Student: The target is YycN, a putative N-acetyltransferase from Spirochaetota. Its site spans helices, loops and short stretches of strand, and the binder is an 83-residue minibinder.

The target sequence is: MHFTIRAISPNEAEAYFSLVNEVKDEGKYLFATFRISLENIEKYIAHHYNSSNPVLGAFNGNDRLVGWIDLSPGTIQELAHVGTIGMGVKKEYRGQGIGSALLDACIEQARKIGLEKLELEVFASNAAARALYRKKGFFEEGIRLKKRKFEGHYDDVVCMGLFIND

The starting design is: VKLEEIYRKFDEAINVLEDPSKSDEESVEAMEKLKAALIAAGKFQAAYELSRIIKDFKEGKLTRDQVMIKLFSFLAANGLSPF

Here is the predicted structure of the unmutated complex.
């Protein structure tokens, strides 16, 4: 399978919006949350695209967006050395190494902008994502028991961290 | 729902910050409304961080564009990603 990891451009903001919402609507991997407007997603993508911290996308051989990863540094000085990761891959493209490639690119971007630690949350039931994160060197820092109740089922939220070396 | 209110106030704050016809005082007001929504939802760490952003903006340490960048990152960093 051929795919490319690159910055998501402002012209691709609607594709990003649709992909994120598609993954959220599955209800298995991300919190089902209310969404901000497409207009503000466009602003978000544009701000990041022209920065040292673009939102990264995975694009298939037809140049269609099939995965994303975003990196959110802490917003106050005491937290600015830590970045929080959010990511997802379109259902039909899972299990093909796209998540691994997105994560590698994000870790390198985090190193370049000077972050010292990465953090993420993952549902305990998401065994594939947890295995991927462990393979990349993420370690578990804690667990929020029964944090999510969805369609009558509980899931825990696992907190994971990675220290970034020079 | 409290999460819906947070996201609605976030959208409103971004729209005010981007609009050159809006004053700095209007921008602060919109962010204070977001902070109130965060507090009402029990998101106290997020509300504290937003207070720091508001303070820096009022002191002239941040431009509107810099505030918007921080707001996009701020929700995600606190487990409230709008995505």
């Amino acid at each position: 399978m051929h795919f490319t990891i690159r910055a998501i451009s402002p012209n691709e903001a609607e594709a990003y919006f649709s992909l994120v919402n598609e993954v959220k609507d599955e209800g298995k991997y991300l919190f089902a949350t209310f969404r901000i407007s497409l207009e503000n997603i466009e602003k978000y993508i544009a701000h990041h695209y022209n920065s040292s911290n673009p939102v990264l996308g995975a694009f298939n051989g037809n140049d269609r967006l099939v995965g994303w990863i975003d990196l959110s540094p802490g917003t106050i000085q005491e937290l600015a050395h830590v970045g929080t990761i959010g990511m997802g891959v379109k259902k039909e493209y899972r299990g093909q190494g796209i998540g691994s490639a997105l994560l590698d690119a994000c870790i390198e971007q985090a190193r370049k902008i000077g972050l010292e630690k990465l953090e993420l949350e993952v549902f305990a039931s998401n065994a594939a994502a947890r295995a991927l994160y462990r393979k990349k060197g993420f370690f578990e820092e804690g667990i929020r028991l029964k944090k999510r109740k969805f369609e009558g089922h509980y899931d825990d939220v696992v907190c994971m961290g990675l220290f970034i070396n020079d | 729902v409290k999460l819906e209110e947070i996201y609605r106030k976030f959208d409103e704050a971004i729209n005010v910050l981007e609009d050159p016809s809006k004053s700095d005082e209007e921008s602060v007001e919109a962010m204070e409304k977001l902070k109130a929504a965060l507090i009402a939802a029990g998101k106290f760490q997020a509300a504290y961080e937003l207070s720091r952003i508001i303070k820096d903006f009022k002191e002239g340490k941040l431009t509107r564009d810099q505030v918007m960048i921080k707001l996009f990152s701020f929700l995600a960093a606190n487990g409230l990603s709008p995505f």

How should I read the outcomes?

Tutor: All structures and effects on binding here are computed predictions, not laboratory measurements. Each step is compared with the working design, meaning the best so far.

Student: What does Asp11Glu, in the binder's first helix, do?

Tutor: Predicted affinity rises, and the swap is kept. Aspartate already rests against the target's Ile36 and hydrogen-bonds to Asn40 and the backbone of Ser37. Glutamate holds on to those partners and adds a bond to the Ser37 side chain. Its extra methylene probably positions the carboxylate better, although a backbone bond to Asn40 and some packing elsewhere are lost.

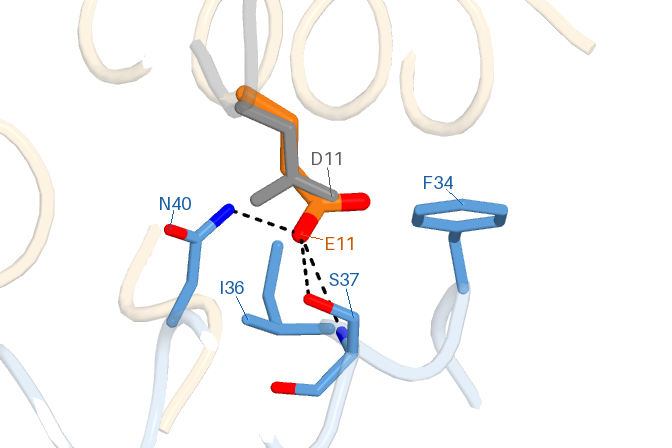
Asp11Glu, with the old side chain gray, the new one orange, and target residues including Ile36, Ser37 and Asn40 blue. Dashes in these pictures mark polar contacts in a single prediction; only those that persist from model to model count as bonds in the text.

Student: And Phe72Tyr, in the fourth helix?

Tutor: It underperforms in silico, so phenylalanine stays. That ring lies against the target's Lys43, Tyr44 and His47, whereas tyrosine retains only Tyr44. Binder Ser73 picks up a contact with target Ser72, but the added hydroxyl seems hard to accommodate in this setting.

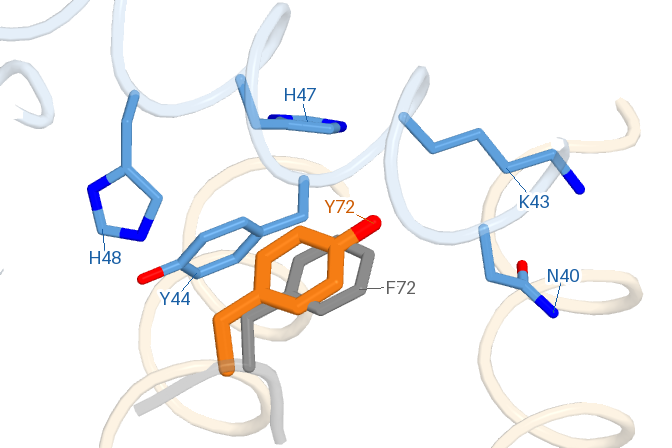
Phe72Tyr beside target Lys43, Tyr44 and His47.

Student: What about Ala77Thr, farther along that helix?

Tutor: This swap is predicted to boost binding, and it joins the working design. Alanine only grazes the target's Ser72, Pro73 and Thr84. Threonine settles against Ser72, suggesting that a somewhat larger side chain fills spare room over the strand.

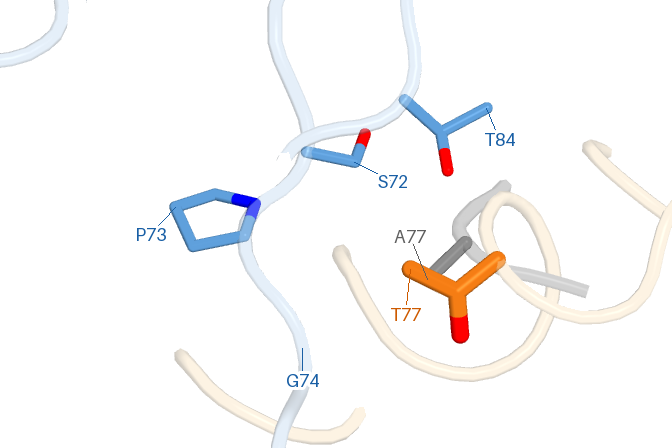
Ala77Thr near target Ser72, Pro73 and Thr84.

Student: How does Glu11Trp fare?

Tutor: Predicted affinity falls. Tryptophan still touches the target's Ile36 and Asn40, but makes none of glutamate's hydrogen bonds to Ser37 and Asn40. Packing also shifts elsewhere, with binder Phe10 leaving target Ile36. Bulk appears to be a poor substitute for hydrogen-bond acceptors here.

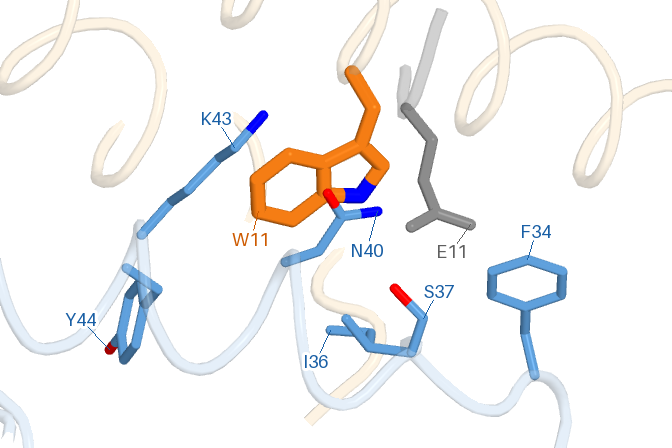
Glu11Trp with target Ile36, Ser37 and Asn40.

Student: What happens with Pro82Trp, in the binder's tail?

Tutor: It is inferior by the score. Proline leans on target Ile36, while tryptophan also reaches Phe34, Ile41 and Tyr44, bonds to Tyr16 and, through its backbone, bonds to Lys24. However, the binder's neighbouring Phe83 trades target Ile41 and Tyr44 for Asp70 and Gly86. Displacing that ring may cost more than the tryptophan brings.

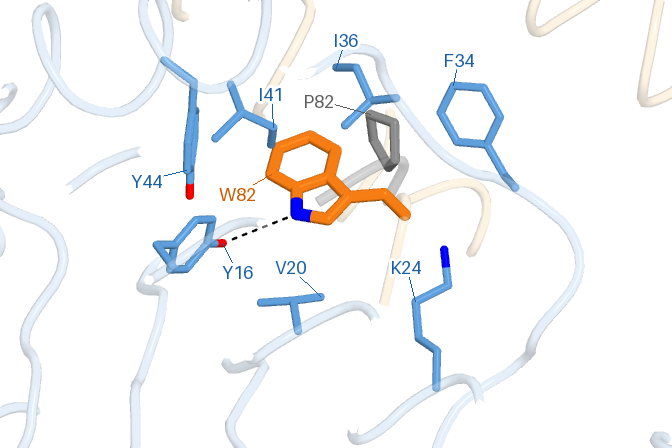
Pro82Trp among target Tyr16, Lys24, Phe34, Ile36, Ile41 and Tyr44.

Student: And Glu11Asp, restoring the starting residue now that Thr77 is present?

Tutor: Predicted affinity decreases, so Glu11 remains. Binder Ile14 and Phe83 regain their contacts with target Asn40 and Tyr16, respectively, but the bond to the target's Ser37 side chain disappears. Both acids carry the same charge, which again points to reach as glutamate's advantage.

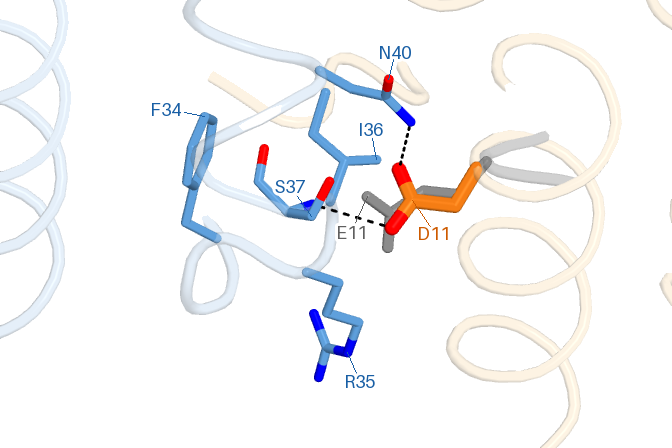
Glu11Asp next to target Ile36, Ser37 and Asn40.

Student: What does Arg52Asn do in the third helix?

Tutor: It is predicted to diminish binding sharply. Arginine lies along the target's Ile76 and forms a salt bridge with Glu78. Asparagine still meets Ile76, but it is short and neutral, and the missing charge pair is the likely cause.

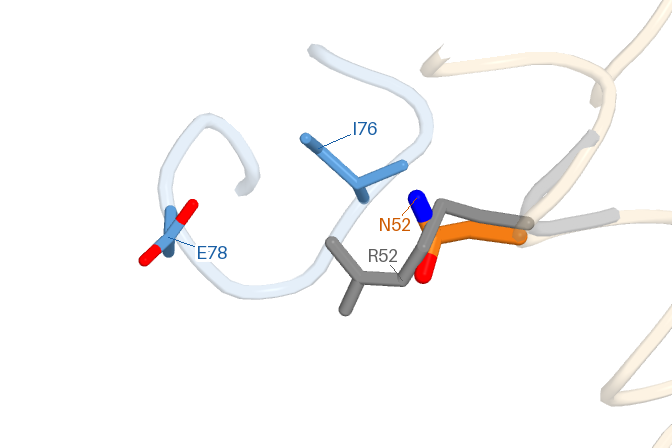
Arg52Asn with target Ile76 and Glu78.

Student: How about Lys70Ile, in the fourth helix?

Tutor: That variant underperforms the working design in silico. Both side chains press against target Thr75, but only lysine hydrogen-bonds to its backbone. Isoleucine has no side-chain donor, so this loop seems to want a polar partner as well as a surface to rest on.

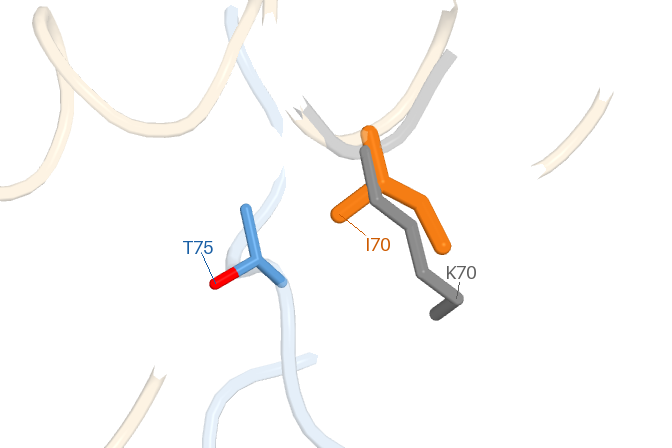
Lys70Ile beside target Thr75.

Student: What follows from Glu49His, in the third helix?

Tutor: Predicted affinity falls steeply. Glutamate hydrogen-bonds to the target's Thr75 and sits against Ile76. The histidine variant cannot be placed reliably on the target, so there are no trustworthy new contacts to explain the drop.

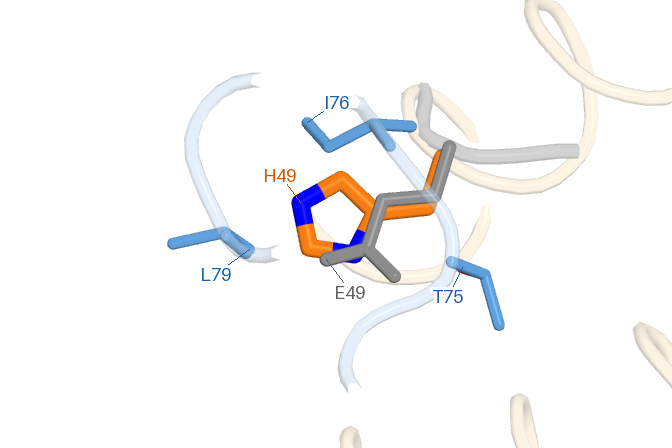
Glu49His near target Thr75, Ile76 and Leu79.

Student: And Glu49Arg at the same position?

Tutor: It is far inferior by the score, and Glu49 stays. Arginine contacts target Ile76 and Leu79 but lacks the bond to Thr75. Both replacements remove a carboxylate and add bulk, so either change could underlie the two results.

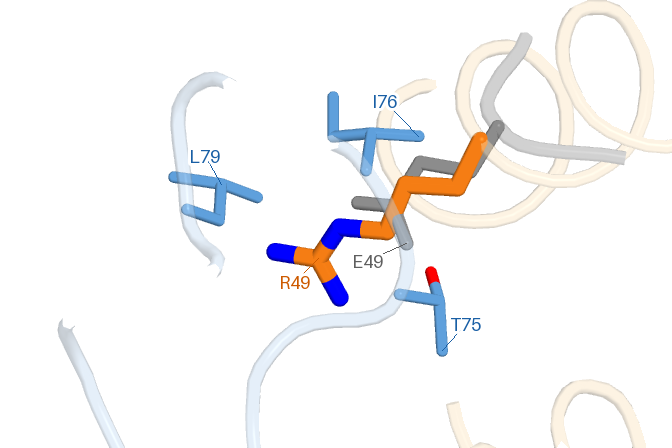
Glu49Arg near target Thr75, Ile76 and Leu79.

Student: What does Glu18Asp do, back in the first helix?

Tutor: Predicted affinity increases, and Asp18 is carried forward. Either acid packs against target Lys43 and forms a salt bridge with it. Glutamate, though, also comes close to the target's Glu39. The shorter aspartate plausibly keeps the attraction while easing that repulsion.

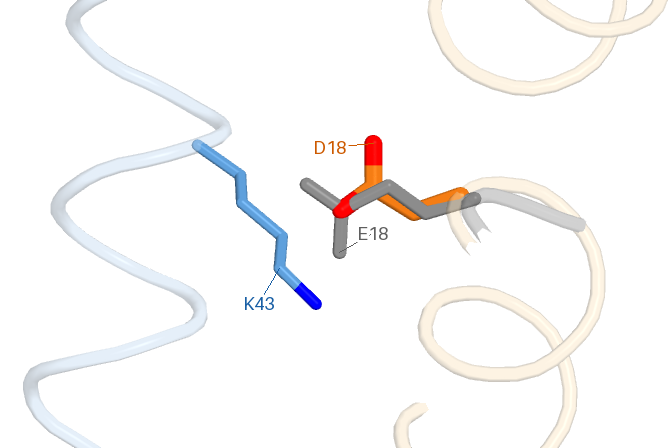
Glu18Asp with target Lys43.

Student: How does Asp65Tyr, in the fourth helix, compare?

Tutor: Predicted affinity is about the same, so the working design is unchanged. Aspartate hardly reaches target His47, while tyrosine hydrogen-bonds to it. Meanwhile, binder Met68 loses its contact with His47, binder Ser73 loses its bond to the target's Pro73 backbone, and binder Lys43 comes near target Lys147, a like charge. The gain and the costs may cancel.

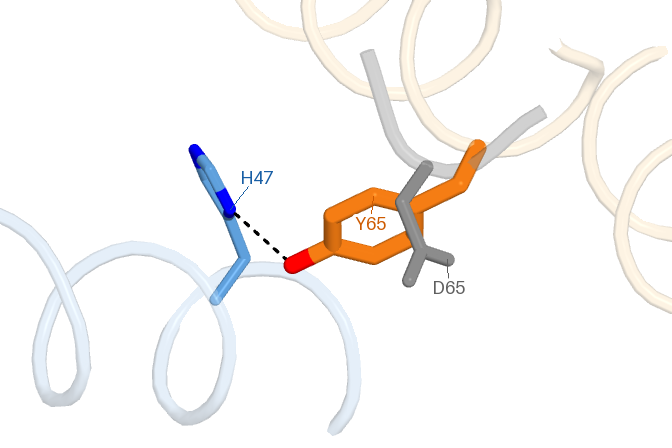
Asp65Tyr beside target His47.

Student: What if one step combines Val1Ser, at the binder's N-terminus, with Asp65Tyr and Phe72Tyr?

Tutor: The combination outperforms the working design in silico, and all three swaps are kept. Ser1 just brushes target Phe34, where valine has no steady contact. Tyr65 lies against target His47 and bonds to its backbone. Tyr72 gives up the target's Lys43, but packs with Tyr44, His47 and His48 and hydrogen-bonds to His47. Binder Asp18 gains a bond to His47 too.

Singly, Asp65Tyr is neutral, and Phe72Tyr lowers predicted affinity in an earlier design that lacks Thr77 and Asp18. The residues around His47 may support one another, giving the Tyr72 hydroxyl a partner. Still, no single swap can take the credit, and Val1Ser never appears alone.

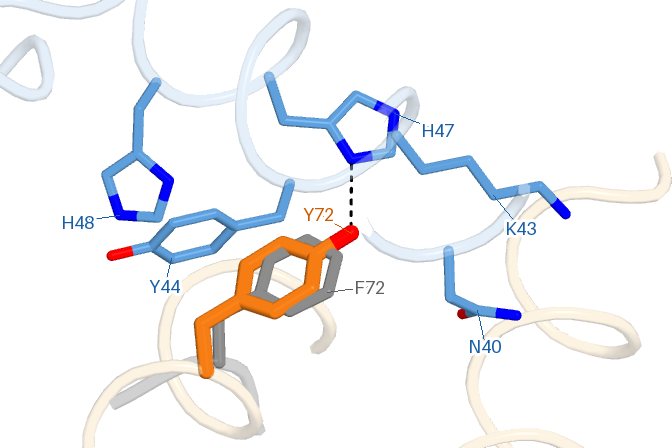
Phe72Tyr with target Lys43, Tyr44, His47 and His48.

Student: What comes of Tyr7Trp, in the first helix?

Tutor: Predicted affinity decreases. Tyrosine rests on target Phe34, and tryptophan spreads across Ala32 and Thr33 as well. The contacts do not explain why the larger ring fares worse.

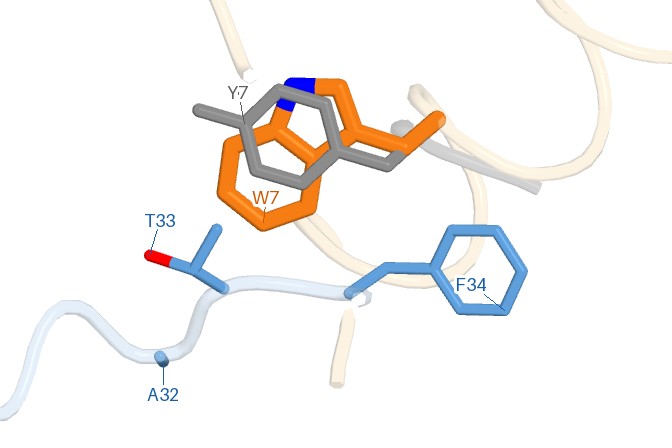
Tyr7Trp along target Ala32, Thr33 and Phe34.

Student: And Tyr72Ser?

Tutor: It is predicted to diminish binding greatly, and no dependable bound arrangement emerges. Serine keeps a hydroxyl but removes the ring that lies against the target's Tyr44, His47 and His48. Presumably that aromatic packing helps seat the whole binder.

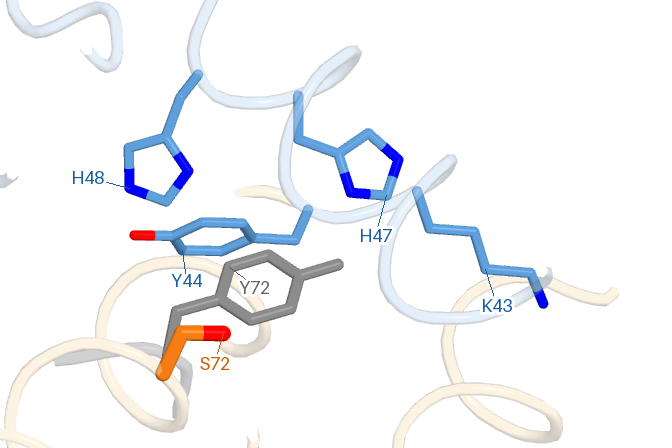
Tyr72Ser, laid onto the earlier design's pose, with target Tyr44, His47 and His48.

Student: What about Ser73Glu, next door?

Tutor: Predicted affinity falls a long way, so serine stays. It touches target Ser72, and glutamate extends to Pro73 as well. Elsewhere, though, binder Asn15 loses its hydrogen bond to target Asn40, and binder Asp18 and Tyr72 lose theirs to His47. A larger, charged group in this spot may push the interface out of register.

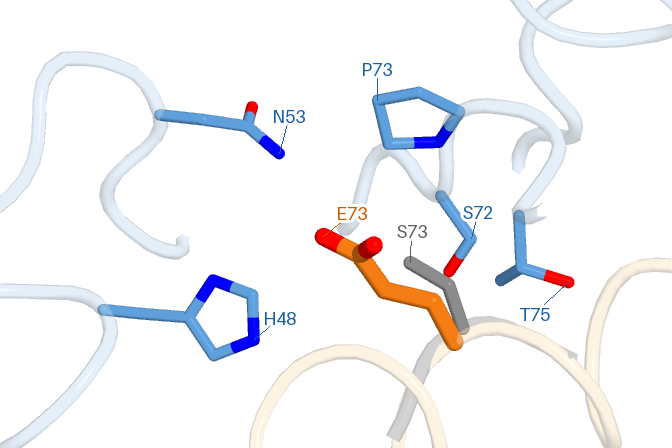
Ser73Glu among target His48, Ser72, Pro73 and Thr75.

Student: Which design ranks highest overall?

Tutor: The one carrying Val1Ser, Asp11Glu, Glu18Asp, Asp65Tyr, Phe72Tyr and Ala77Thr. It is far superior to the start by the score, and its interface is predicted with confidence.

Its sequence is: SKLEEIYRKFEEAINVLDDPSKSDEESVEAMEKLKAALIAAGKFQAAYELSRIIKDFKEGKLTRYQVMIKLYSFLATNGLSPF

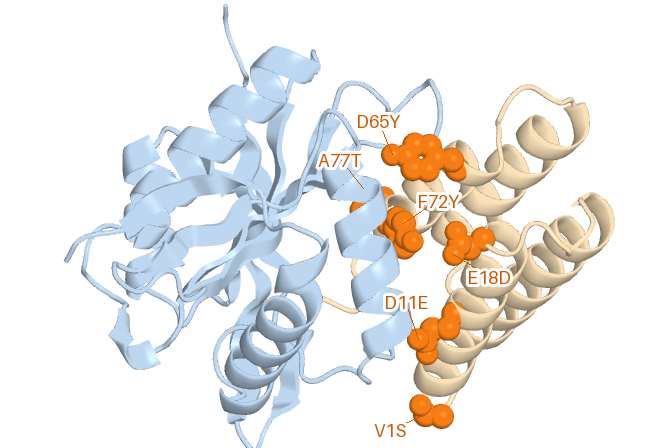
The final complex, with the target pale blue, the binder pale orange and side chains that differ from the start as orange spheres.

Student: So what does this target want from a binder?

Tutor: On the first helix, the predictions favor acids of well-matched length: glutamate at 11 for the target's Ser37 and Asn40, and aspartate at 18 for its Lys43 and His47. On the fourth, they favor an aromatic ring at 72 against target Tyr44 and His47, with tyrosine preferred only in the combination that includes Tyr65 and Ser1. Facing target Ser72, they favor a small serine at 73 and threonine at 77.

For the target loop from Thr75 to Glu78, the preferred binder residues are Glu49, Arg52 for its salt bridge and Lys70 for its bond to the backbone. In the tail, Pro82 leaves Phe83 lying against target Ile41 and Tyr44.

The predictions disfavor replacing those charged side chains, removing the ring at 72, putting glutamate at 73, or placing tryptophan at 7, 11 or 82. A side chain that touches more of the target can still lower predicted affinity, so check what the rest of the binder loses.